# Tuning a nanobody against a DUF4406 domain-containing protein

Target, a DUF4406 domain-containing protein: MATVKHNCTYVSGPMSGLEDFNHPAFNAKAAELRAAGEEVINPAEFDAEIGPDQSWDTYLRRDLILLAQHCNKIVLLPGWQSSIGARLELHVAEQLGMTVVYPTGETVHHRPAGAVKLAQHREVFA

Starting nanobody: QVQLVESGGGLVQPGGSLRLSCAASGFTMKDYLMSWVRQAPGEGFEWVSSISGPGITLDGDSAKGRFTTSRDDAKNTLYLQMSNLQPEDTGVYYCATRKLNDPNPNDRSWGQGTQVTVSS

A model of the two together, with the target as the first chain:
């Protein structure tokens, strides 16, 4: 295979300043999505393995790689608006054409991946 | 109850290879994040690698470029292929997982470990 599959759903939301880094909310959402048959990437699971004492950019680099390489959908937890990391992840998801699910359940479908070729990008977005 | 049993450890010379296995029972491993953790003599625990349900791996610094983590969910088994082993890789290697939806890190399940010794 030369094509990377983007079939996972990413859970995004606030962690800093919240009790237990908000991991219970991440884990509960991941369980819900898995019960619905989705393949889920839950950053809280990885955080639990490396612990809380890494630099901010360590977590962000990992999370952006996971999001960009494996996901076609992002699900936002309540409070995402106040989270710098979640807002950045949302922006990436939008630019890569992912489906976005807001805490209200509102679902936004963006432009499918590959819809704008690089040669067209300068003409469309210049 | 959740049980993890590691095997495949042993004595190897520097530069050698080993393949560790972790047989899981008491739960279906699918969707669980599975991890390898090691402890050198007299040291604390060091995270080696993790692999998510979809098969996405995250490697610690000690594993990058030398170790490959894989899973076979049909056999409920986690693997660690180690290559180019060095004396600093000596230690007890544990398989570990956390229950899904469990916010308490103390509920991590551990195996008994398998000894890896790298010496000339």

Residues are numbered sequentially along each chain, without an antibody numbering scheme. All structures and all gains or losses in binding come from computation, and none has been checked by experiment.

The nanobody sits against a helical stretch of the target where acidic E45 and E49 lie beside hydrophobic F46 and I50. The site extends to the target's helical A31, R34 and H70 and to its loop residues E39 and I41. Each variant makes one swap in the template, the best design so far, and is compared with it.

## R108H

Swapping CDR3's R108 for histidine is predicted to diminish binding. The arginine forms a salt bridge with target E49, whereas the variant has no reliable bound model. Histidine is shorter and mostly uncharged at neutral pH, so it probably cannot maintain that pairing. R108 stays.

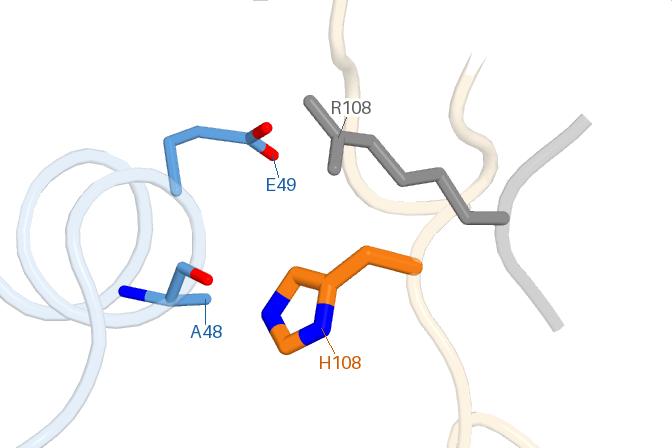
R108H beside target A48 and E49, with the old side chain in gray, the new one in orange and target residues in blue. Here and below, any dashes link polar atoms that lie close in one sampled model; the text follows the consensus of the predictions, so the two can differ.

## N101G

With N101G in CDR3, predicted binding is about the same. The asparagine rests against target A31, while glycine instead makes a backbone hydrogen bond to target E45. Nanobody R98 shifts from target A48 to the backbone of E45, and nanobody W47 gains contact with target E49. These gains and losses may cancel, and the template keeps N101.

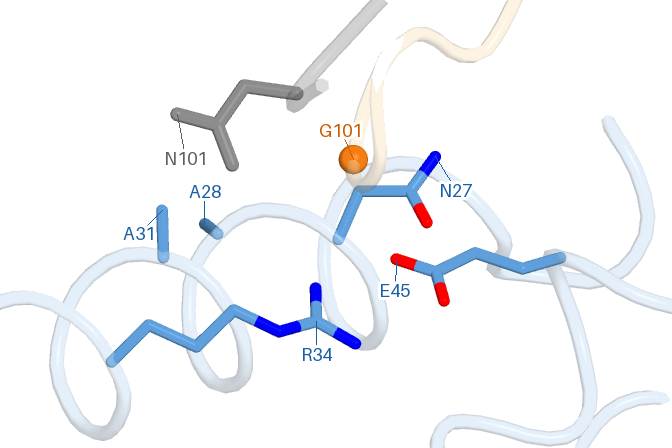
N101G with target N27, A28, A31, R34 and E45.

## D31I

The CDR1 variant D31I is predicted to bind more weakly. The aspartate lies against target R34 but also near the like charge of target E39. Removing that repulsion might seem helpful, yet the isoleucine variant cannot be placed with confidence. A branched, nonpolar side chain may suit these charged surroundings poorly, and the swap is dropped.

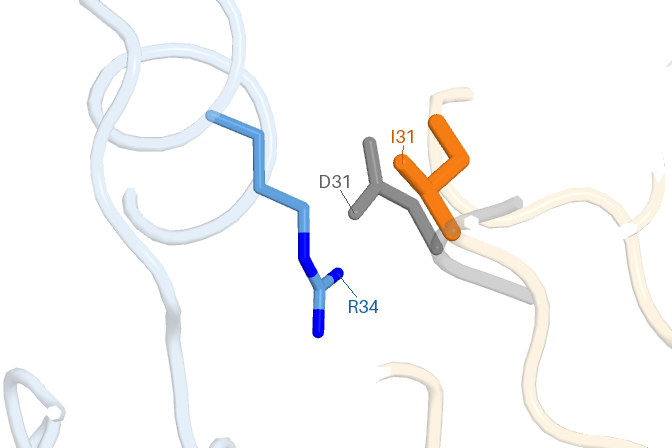
D31I next to target R34.

## P103W

The calculation disfavors P103W in CDR3. Proline touches target P24, and no dependable pose emerges with tryptophan. The large ring may not fit, or the loop may need proline's rigidity; the contacts cannot distinguish the two. The starting design remains the template.

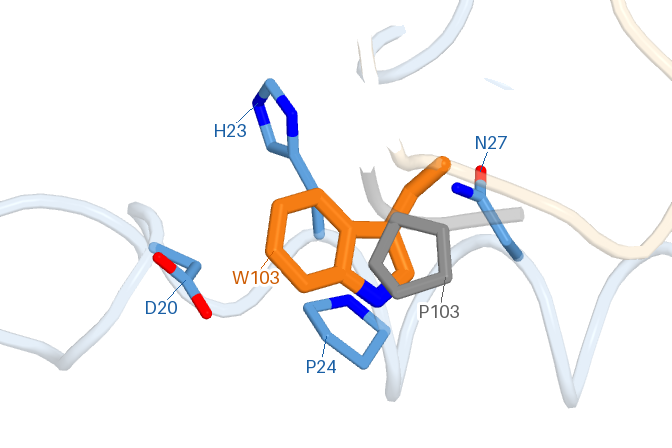
P103W with target D20, H23, P24 and N27.

## L33W

Replacing CDR1's L33 with tryptophan is predicted to boost binding. Leucine lies across target E45, F46 and E49. Tryptophan keeps those contacts and adds a hydrogen bond to E45. Its indole offers both a broad nonpolar face and an NH donor, a plausible match for an aromatic residue flanked by acids.

Nearby, nanobody S50 gains a hydrogen bond and close contact with target E49, and nanobody P54 reaches target E39. Nanobody L58 and R98 lose touch with target R62 and A48, respectively. The L33W variant becomes the template.

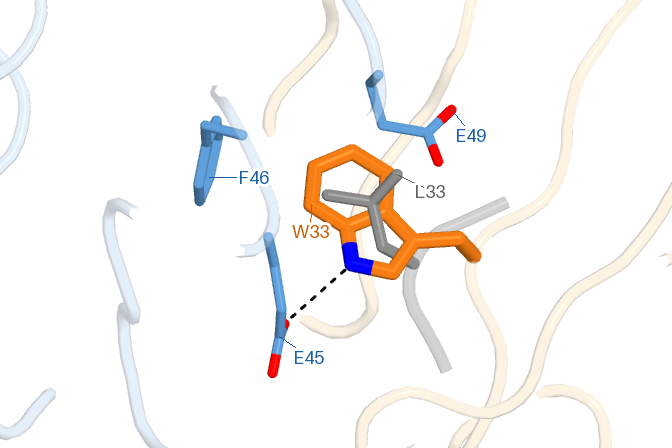
L33W with target E45, F46 and E49.

## N101L

N101L is expected to reduce affinity. In the current template, the asparagine touches target A31 and hydrogen-bonds to target R34. With leucine, the nanobody adopts a different pose, in which this residue meets target C8, E39 and I41. Since glycine is tolerated in the starting design, the cost may come from leucine's hydrophobic bulk as well as the lost bond. N101 is retained.

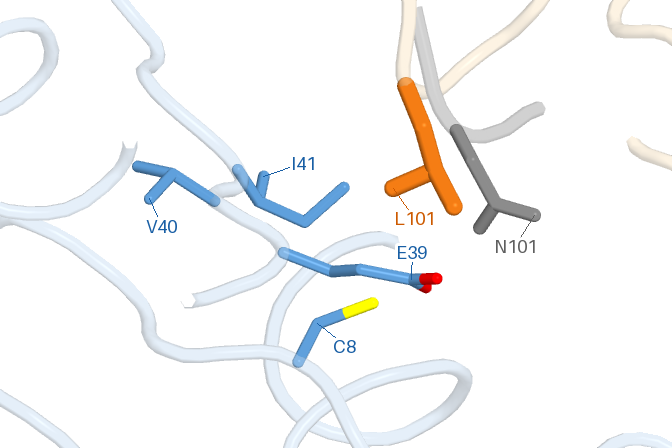
N101L near target C8, E39, V40 and I41, with the old binder laid onto the new pose.

## W33Y

Predicted binding is far weaker with W33Y. Tryptophan covers target E45, F46 and E49 and donates a hydrogen bond to E45, but tyrosine yields no trustworthy complex. Tyrosine is also aromatic and also a donor, which suggests that the size and geometry of the indole matter. The template keeps W33.

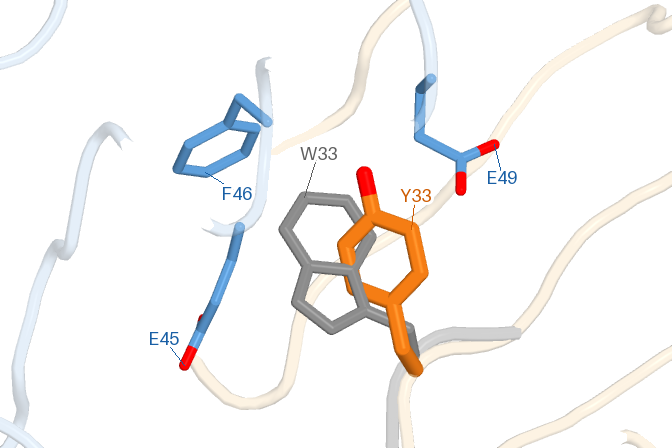
W33Y beside target E45, F46 and E49.

## R98T

The CDR3 swap R98T is disfavored by the calculation. Arginine forms a salt bridge with target E49 and a hydrogen bond to the backbone of target E45. Threonine only grazes E49, and nanobody S35 loses its own hydrogen bond to that glutamate. A short, neutral side chain seems to lack the reach and charge needed here, so R98 stays.

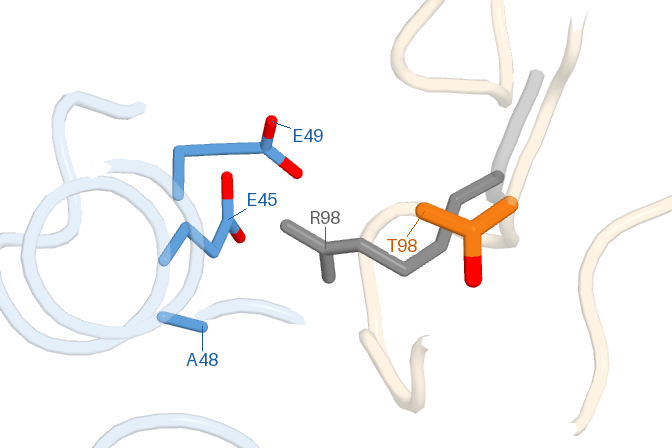
R98T with target E45, A48 and E49.

## S35D

Putting aspartate in place of CDR1's S35 is predicted to diminish binding. Serine's hydrogen bond to target E49 gives way to a negative charge beside that acid. In addition, nanobody D31 comes close to the like charge of target E39, nanobody S50 fits less closely against E49, and nanobody N101 loses its bond to target R34. Repulsion is the likely cause, and the template is unchanged.

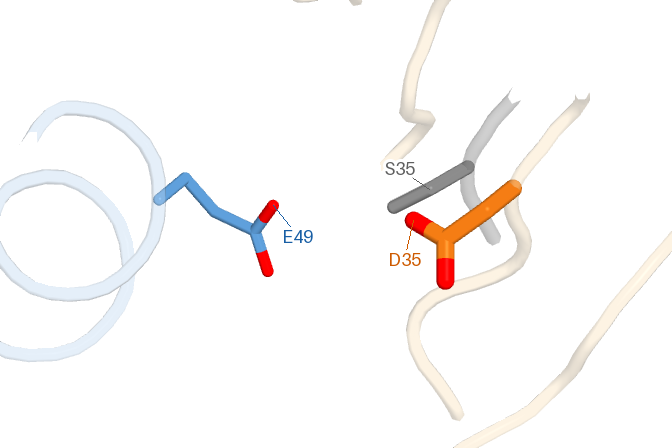
S35D next to target E49.

## L100S

The CDR3 variant L100S is predicted to bind more tightly. Leucine leans on target R34, whereas serine only brushes target R34 and E45. The contacts alone do not explain the gain. One possibility is that a small, neutral, polar group is easier to accommodate between charged residues. L100S joins L33W in the template.

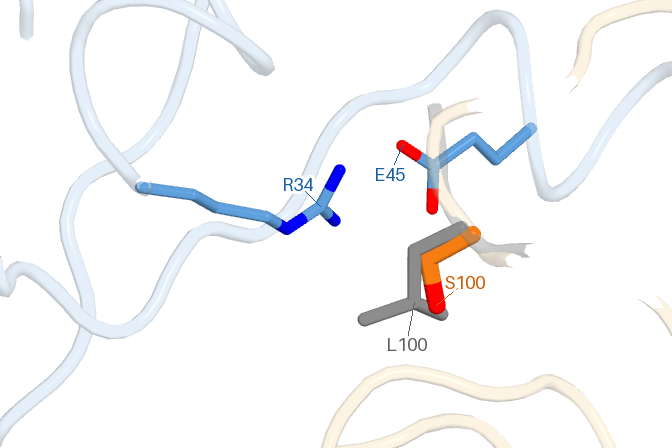
L100S with target R34 and E45.

## P54N

In CDR2, P54N is expected to enhance affinity. Proline sits against target C8 and E39 but cannot donate a hydrogen bond. Asparagine makes one to E39, and nanobody K30 gains a salt bridge to the same residue. Giving this acid polar partners probably outweighs the lost nonpolar contact. The template now carries P54N as well.

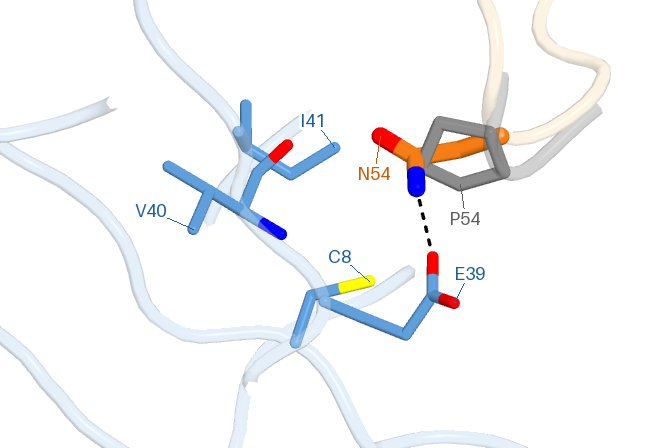
P54N with target C8, E39, V40 and I41.

## W33Q

The calculation strongly disfavors W33Q. In place of tryptophan's defined fit over target E45, F46 and E49, glutamine gives no reliable pose. Its amide could in principle bond to E45, but it has no broad ring. Together with the tyrosine result, this suggests that a donor is not enough without the indole's shape. W33 remains.

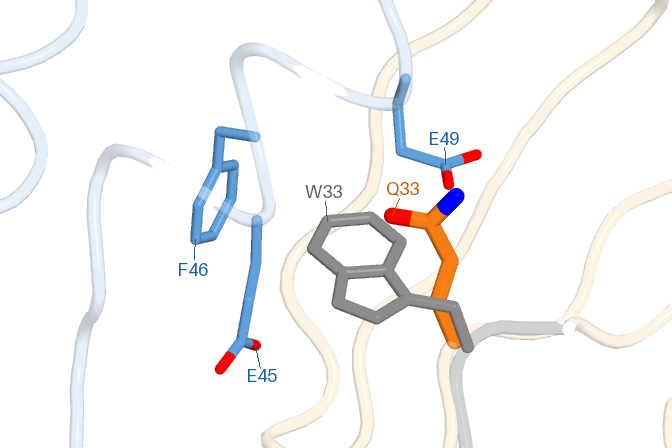
W33Q near target E45, F46 and E49, with the variant laid onto the earlier design's pose.

## L58E

With L58E in CDR2, the nanobody is predicted to bind much more weakly. Leucine nestles against target F46 and E49, while the glutamate variant finds no convincing placement. The swap would put a charge against a phenyl ring and beside another acid, both likely penalties. It is not carried forward.

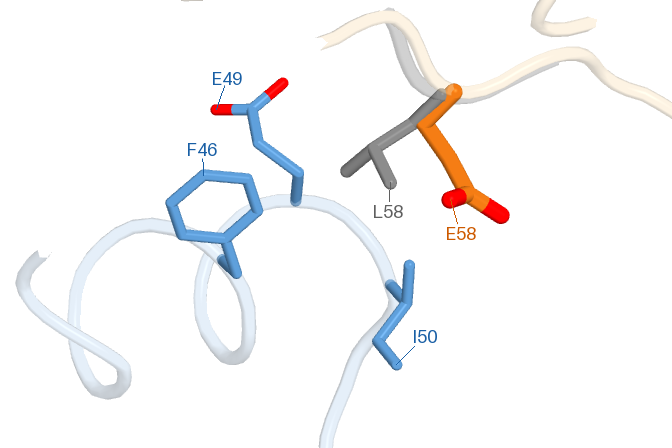
L58E near target F46, E49 and I50, with the variant laid onto the earlier design's pose.

## S100D

Predicted binding is weaker after S100D. Serine makes only light contact with target R34 and E45. Aspartate presses closer to R34 but brings its negative charge near E45, and the salt bridge between nanobody K30 and target E39 disappears. Any attraction to the arginine appears too small to offset these costs, so S100 stays.

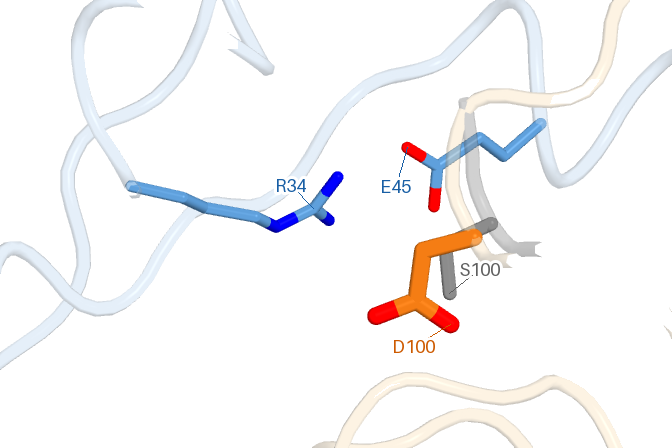
S100D with target R34 and E45.

## I56M

The CDR2 swap I56M is expected to reduce affinity sharply. Isoleucine fits against target F46, L66 and H70, and methionine leaves the complex without a dependable model. Both residues are hydrophobic, so the patch may prefer a compact, branched shape to a longer, flexible chain. The template keeps I56.

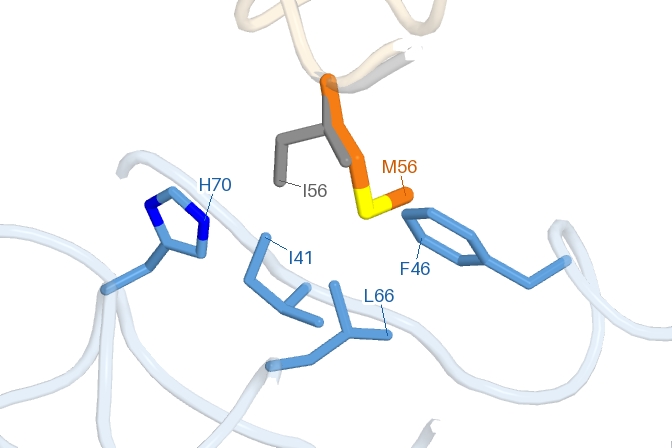
I56M near target I41, F46, L66 and H70, with the variant laid onto the earlier design's pose.

## The resulting design

The best design combines L33W, P54N and L100S. It is predicted to bind far more tightly than the starting nanobody, with moderate confidence in the modelled interface.

Final nanobody: QVQLVESGGGLVQPGGSLRLSCAASGFTMKDYWMSWVRQAPGEGFEWVSSISGNGITLDGDSAKGRFTTSRDDAKNTLYLQMSNLQPEDTGVYYCATRKSNDPNPNDRSWGQGTQVTVSS

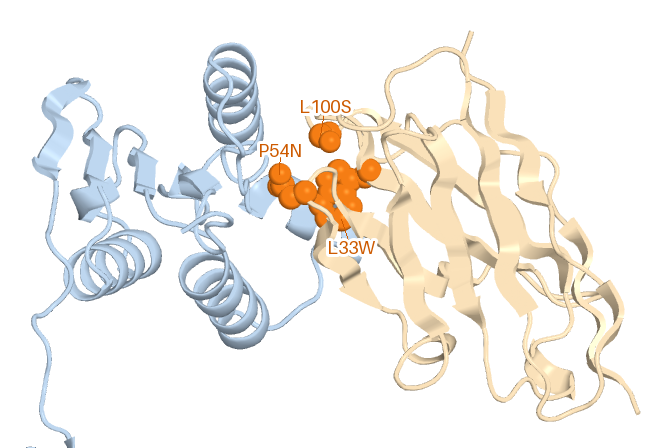
The whole final complex, with the target in pale blue, the nanobody in pale orange and the L33W, P54N and L100S side chains as orange spheres.

## What this target wants from a binder

The predictions favor positive charges and hydrogen-bond donors around the target's acids. Target E49 pairs with nanobody R98 and R108 and accepts hydrogen bonds from S35 and S50, while target E39 is met by nanobody K30 and N54.

Around target F46, they favor hydrophobic side chains of particular shapes: tryptophan at nanobody position 33, where it also bonds to target E45, isoleucine at 56 and leucine at 58. Near target R34, neutral polar residues do well, with serine at nanobody position 100 and asparagine at 101.

The calculations argue against adding acids at nanobody positions 35, 58 or 100, shortening the arginines at 98 and 108, and placing bulky hydrophobic residues at 31, 101 or 103. Even conservative swaps deserve caution near target F46, where W33Y and I56M each bring a large predicted loss.